# Nanobody design against a DUF3489 domain-containing protein from Alphaproteobacteria

Target sequence: MKKPISKAKRLSKKDQLLGMLRRKNGASIAEMMKATGWQEHTVRGFLSATIRKKLGLNLCSDEATGSKRRYHVA

Starting nanobody, numbered sequentially along the chain: QVQLVESGGGLVQAGGSLRLSCAASGSISSIFMMGWYRQAPGKERELVAAINDDGGYTYYADSVKGRFTISRDNAKNTVYLQMNSLKPEDTAVYYCAAMRLPGRWPYWGQGTQVTVSS

All structures and binding changes here are computed predictions, not measurements.

## CDR1 and CDR2 near the target's Arg23

Trial 1 sets F32N/D53E/G56K/W105H against the starting design, the first parent, and its predicted binding is far inferior. In the parent, binder Phe32 rests on the target's Gly19, Met20 and Arg23, and binder Asp53 forms a salt bridge with that arginine. Gly56 only grazes target Arg22, and Trp105 has no lasting contact. The variant cannot be placed reliably on the target. Losing the aromatic ring or lengthening the acid could each hurt, but the mutations are not tested separately.

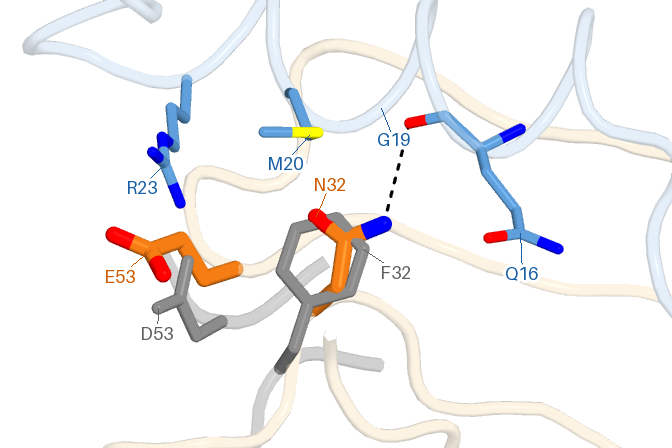
F32N and D53E near target Gln16, Gly19, Met20 and Arg23, with old side chains in gray, new ones in orange and target residues in blue. The close-ups each come from a single predicted structure, whose polar contacts are dashed; the description keeps to bonds found in a majority of the models.

For trial 2, F32Q/N52R, the predicted call is far worse, with no dependable binding pose. Binder Asn52 lies against target Gly19 in the parent and hydrogen-bonds to its backbone. A glycine leaves the helix surface open to a close approach, which probably suits a short amide better than a long arginine. Glutamine also takes away the ring at binder position 32.

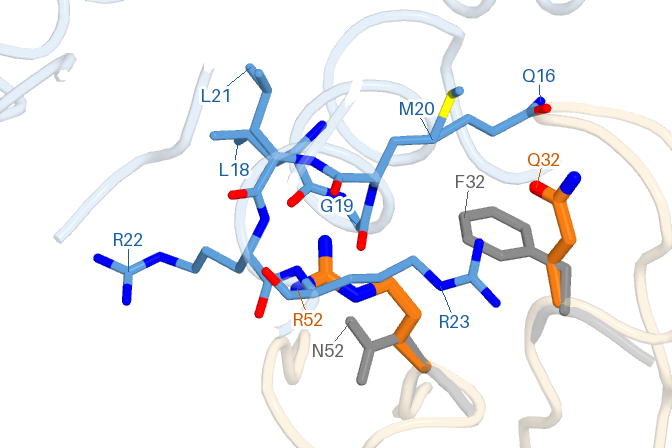
F32Q and N52R laid onto the parent's pose, near target Gly19, Met20, Arg22 and Arg23.

## Binder position 57 and its surroundings

In trial 3, Y57F/L101P/P102L/W105F seems to leave predicted affinity about where it was, and the parent stays. Binder Tyr57 hydrogen-bonds to target Asp15 and lies across Asp15, Leu18, Gly19 and Arg22. Phenylalanine loses the bond but covers the same residues, which suggests that the ring matters more than the hydroxyl.

In CDR3, Pro102 sits on target Met20 and Ala35, whereas Leu102 meets Lys34. Pro101 and Phe105 brush target Ala35 and Leu11, respectively, where their predecessors make no steady contact. Small gains and losses may cancel.

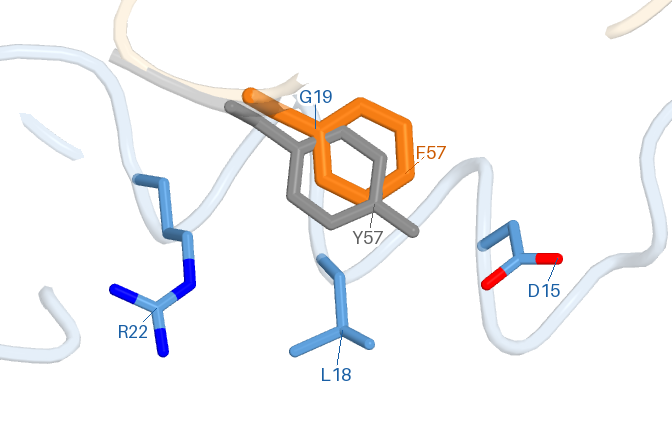
Y57F against target Asp15, Leu18, Gly19 and Arg22.

The binder with D53N/D54F, trial 4, is a far weaker predicted hit than the parent and has no trustworthy pose. Asparagine cannot keep Asp53's salt bridge to target Arg23. Phenylalanine lacks the polar group of Asp54, which leans on Arg23 and hydrogen-bonds to the backbone of target Lys24. Removing both negative charges beside this basic loop is a plausible cause.

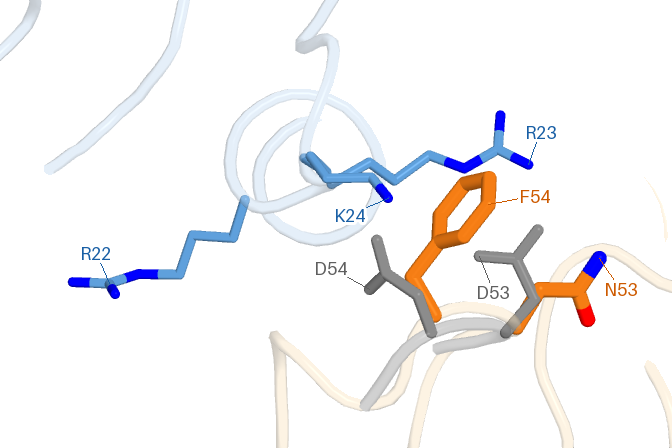
D53N and D54F superimposed on the parent's pose, beside target Arg22, Arg23 and Lys24.

Trial 5 compares F32L/Y57W/G103Q/P106H with the parent, and its modelled binding is inferior. Binder Leu32 keeps only target Met20 from the patch that phenylalanine covers, and binder Pro102 loses Met20. Trp57 extends the ring's packing to target Leu11 but gives up the hydrogen bond to Asp15.

Gln103 retains glycine's backbone bond to target Gln16 and adds a bond to the backbone of Ala35. Binder Met33 picks up target Gln16 and Gly19, while position 106 stays clear of the target. These additions apparently fail to offset the losses, so new contacts alone are a poor guide.

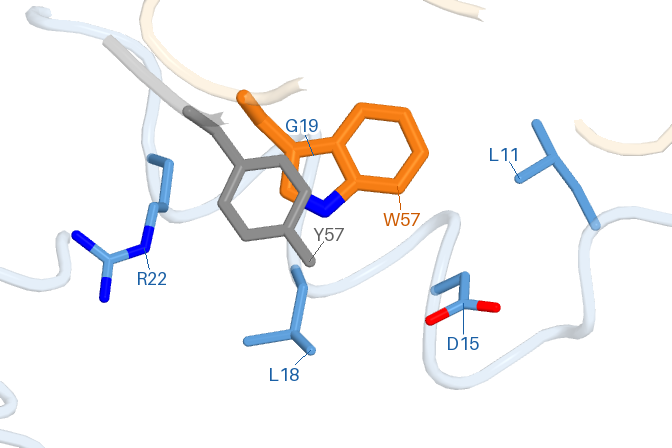
Y57W alongside target Leu11, Asp15, Leu18, Gly19 and Arg22.

For G56D alone, trial 6, the computed call is worse. Aspartate packs against target Arg22, which binder Gly56 only skims. An acid next to an arginine looks attractive, so this contact does not explain the result. The CDR2 turn may depend on backbone angles that glycine adopts more easily than other residues.

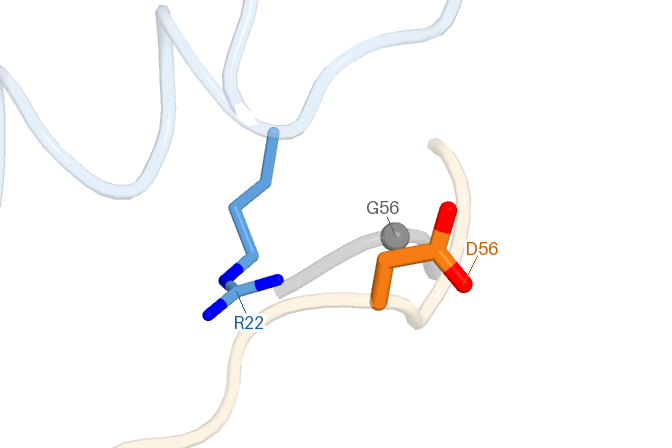
G56D next to target Arg22.

## The base of CDR3

In trial 7, P106T appears to enhance predicted affinity, and the variant becomes the parent. Neither proline nor threonine at binder position 106 holds a contact with the target, so any effect is presumably indirect. Removing proline's constraint on the backbone may let neighbouring CDR3 residues settle differently.

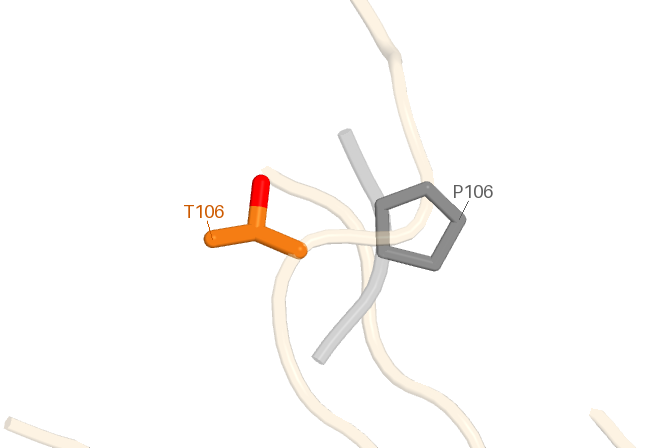
P106T with the old binder laid onto the new pose, and no target residue close enough to be drawn.

## CDR2 along the target's Asp15 to Arg22 stretch

Trial 8, the binder with N52T/G56E/Y57F/Y59D, is a far weaker predicted hit than this parent, and its placement is uncertain. It replaces Asn52, the partner of target Gly19's backbone, along with the turn glycine and Tyr57's hydroxyl. It also puts a charge where binder Tyr59 packs on hydrophobic target Leu11. Y57F is tolerated in the trial 3 combination, so the other mutations are likelier culprits.

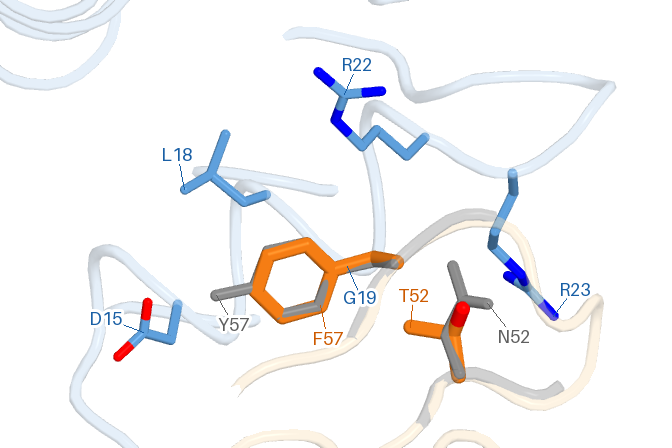
Y57F and N52T overlaid on the parent's pose, near target Asp15, Leu18, Gly19, Arg22 and Arg23.

When trial 9 sets N52R/D54E/Y59F/W105Y against the parent, computed binding is far inferior and no reliable pose emerges. In this parent, binder Tyr59 and Trp105 both contact target Leu11, and Asp54 bonds to the backbone of target Lys24. Their replacements keep the aromatic or acidic character. Arginine at the close-fitting position 52 is the most drastic change and, as in trial 2, a natural suspect.

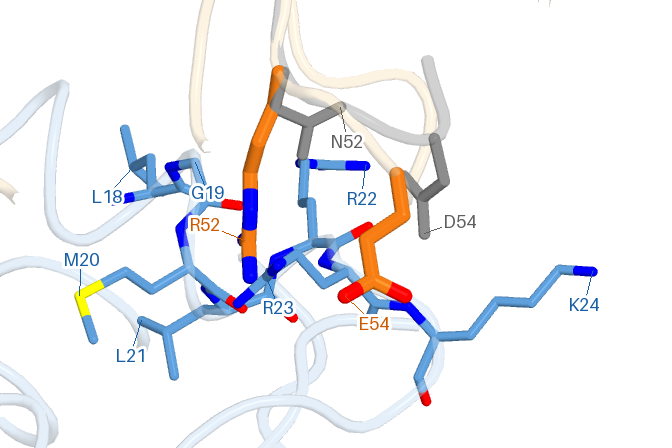
N52R and D54E placed on the parent's pose, near target Gly19, Arg22, Arg23 and Lys24.

For trial 10, N52D/Y57A/Y59N/W105R, the predicted call is far worse, again without a credible pose. Alanine removes the binder ring that spans target Asp15 to Arg22, and polar residues replace the aromatics on target Leu11. Asn52's bond to target Gly19 is also at stake. With so much altered, the loss cannot be assigned to one position.

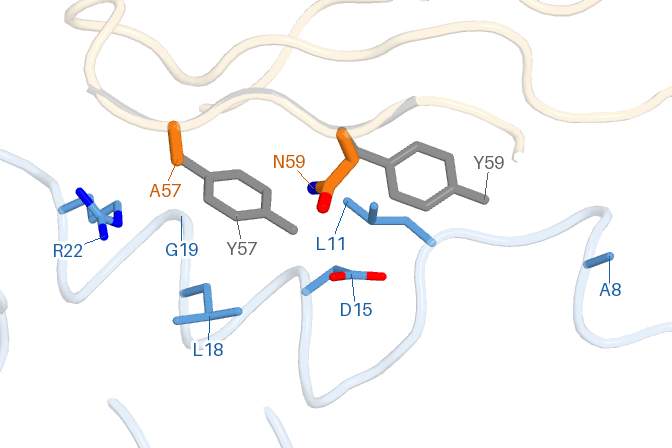
Y57A and Y59N laid onto the parent's pose, near target Leu11, Asp15, Leu18, Gly19 and Arg22.

In trial 11, N52E/G56Q seems to diminish predicted affinity sharply, leaving the binding mode unresolved. Glutamate is longer than binder Asn52 and has no amide to offer target Gly19's backbone. Glutamine adds a side chain where binder Gly56 just clears target Arg22. Either could disturb the seating of CDR2.

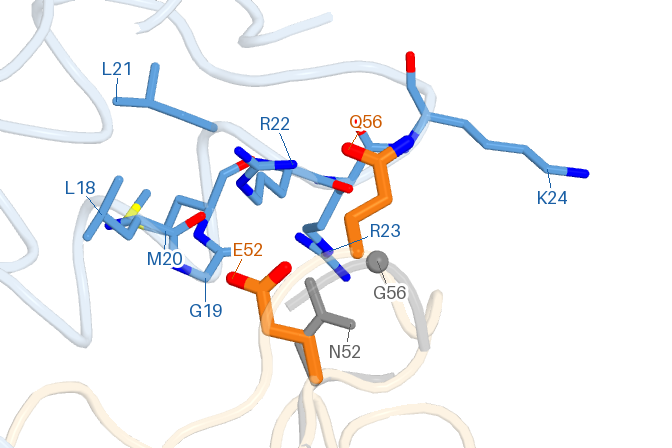
N52E and G56Q superimposed on the parent's pose, near target Gly19, Arg22, Arg23 and Lys24.

The binder with N52D alone, trial 12, is a far weaker predicted hit and cannot be positioned with confidence. This isolates position 52. Aspartate has nearly asparagine's shape, but its carboxylate cannot donate a hydrogen bond to a backbone carbonyl, the likely partner on target Gly19. Since the other substitutions here also accompany large losses, the site appears to need both a donor and the right reach.

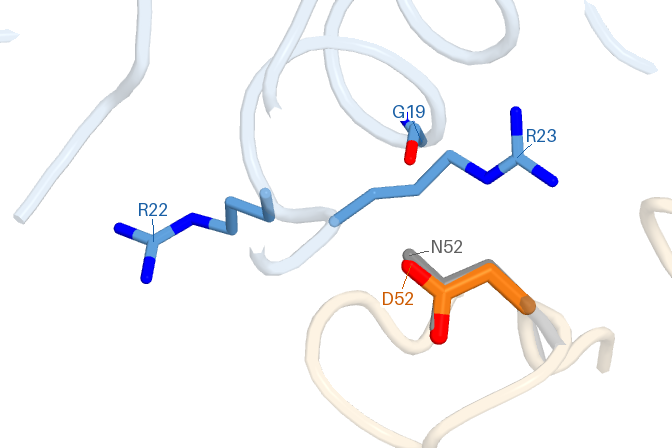
N52D overlaid on the parent's pose, beside target Gly19, Arg22 and Arg23.

Trial 13 sets Y57I against the parent, and its modelled binding is far inferior, with no convincing pose. Isoleucine is hydrophobic, but it is short and branched where binder Tyr57 lays a flat face over target Asp15, Leu18, Gly19 and Arg22. Phenylalanine and tryptophan both keep that packing in trials 3 and 5. Aromatic shape therefore seems more important than hydrophobicity alone or the bond to Asp15.

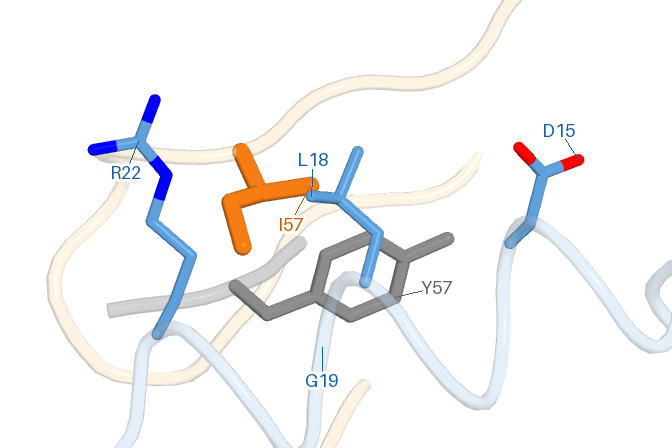
Y57I near target Asp15, Leu18, Gly19 and Arg22.

For trial 14, D54E/Y59L, the computed call is better, and both mutations carry forward. Binder Glu54 keeps the hydrogen bond to target Lys24's backbone and also packs on Arg23, which Asp54 does not do in this parent. The extra methylene may give it useful reach while preserving the charge. Leu59 takes over tyrosine's contact with target Leu11, a good hydrophobic match. Either mutation could supply the gain, and D54E now looks an unlikely cause of the loss in trial 9.

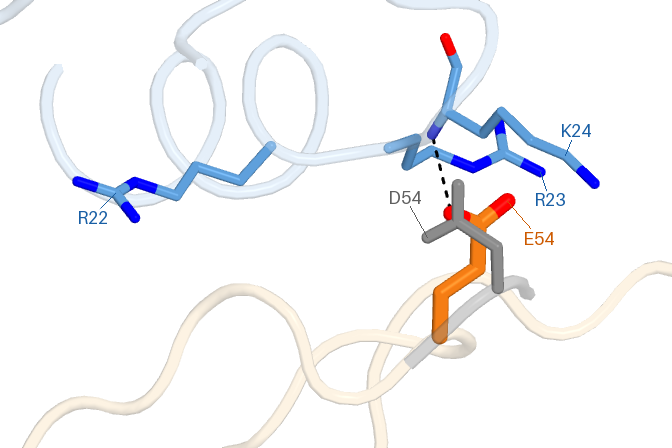
D54E beside target Arg22, Arg23 and Lys24.

## CDR3 and the target's Ala8 to Leu11 loop

In trial 15, L59P/P102L/W105F/T106S appears to enhance predicted affinity, making this variant the parent. Binder Phe105 keeps tryptophan's contact with target Leu11, adds packing on Lys9 and forms a backbone-to-backbone hydrogen bond with Lys9. The smaller ring may let the two loops draw closer. Binder Trp108 also comes to rest on that lysine.

Leu102 reaches target Lys34 as well as Ala35, which proline already contacts, and the backbone bond to target Gln16 passes from binder Gly103 to Leu101. Pro59 sits on target Asp15 instead of Leu11, while position 106 still has no steady contact. P102L and W105F also occur in the neutral trial 3, so any benefit from them may depend on context.

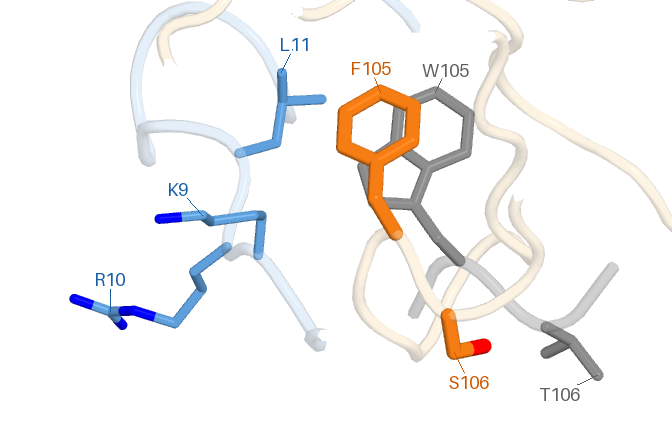
W105F and T106S near target Lys9, Arg10 and Leu11.

Trial 16, the binder with N52S/D53S/L101K/R104E, is a far weaker predicted hit than the parent and lacks a reliable pose. The serines replace the binder's amide on target Gly19 and its salt bridge to Arg23. Lysine puts a charge where Leu101 packs on target Met20. Glutamate might seem suited to the target's basic loop, but it displaces Arg104, which lies along Ala8, Lys9 and Arg10. Its own effect is hidden among the other changes.

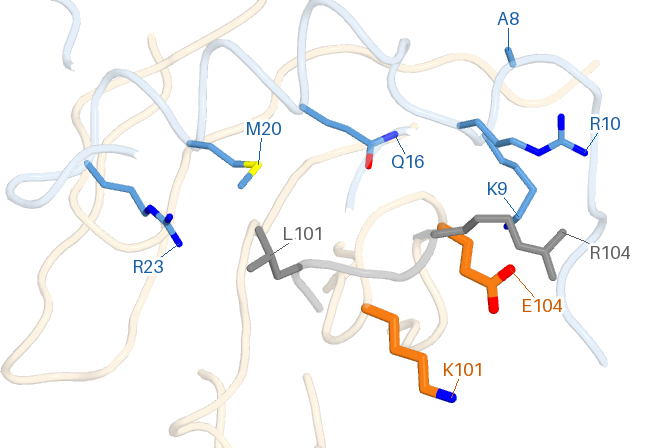
R104E and L101K near target Ala8, Lys9, Arg10, Gln16, Met20 and Arg23.

## The resulting design

The best design is the trial 15 variant, which differs from the start by D54E/Y59P/P102L/W105F/P106S. Its predicted binding is far better than the starting nanobody's, and its interface is modelled with confidence.

Final sequence: QVQLVESGGGLVQAGGSLRLSCAASGSISSIFMMGWYRQAPGKERELVAAINDEGGYTPYADSVKGRFTISRDNAKNTVYLQMNSLKPEDTAVYYCAAMRLLGRFSYWGQGTQVTVSS

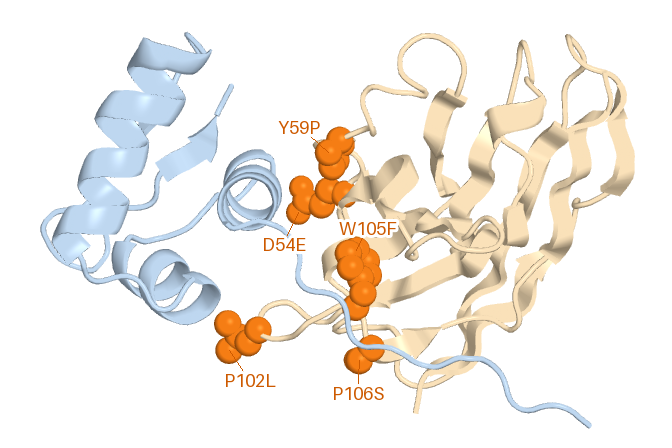
The whole final complex, with the target in pale blue, the binder in pale orange and side chains that differ from the start as orange spheres.

## What this target wants from a binder

The predictions favor a close fit around the target's Gly19. Binder position 52 needs asparagine to bond to that backbone, and position 57 needs an aromatic ring, preferably tyrosine, across target Asp15 to Arg22. Position 56 does best as glycine. Single mutations support all of these preferences.

Evidence from combined mutations favors Phe32 over target Gly19, Met20 and Arg23, together with Asp53 for the salt bridge and an acid at 54 beside Arg23 and Lys24. Position 59 accepts leucine or proline.

In CDR3, the favored arrangement has Leu101 on target Met20, Leu102 on Lys34 and Ala35, Arg104 along Ala8 to Arg10, and Phe105 against Lys9 and Leu11. A small polar residue is preferred to proline at 106. Binder Met33 and Met99 add packing on target Leu11, and framework Tyr37 and Trp108 on Lys9.

The predictions argue against replacing Asn52, putting a non-aromatic residue at 57 or a polar one at 32, and removing the acids at 53 and 54. They also discourage adding negative charge simply because the target is basic: aspartate at either 52 or 56 lowers predicted binding on its own.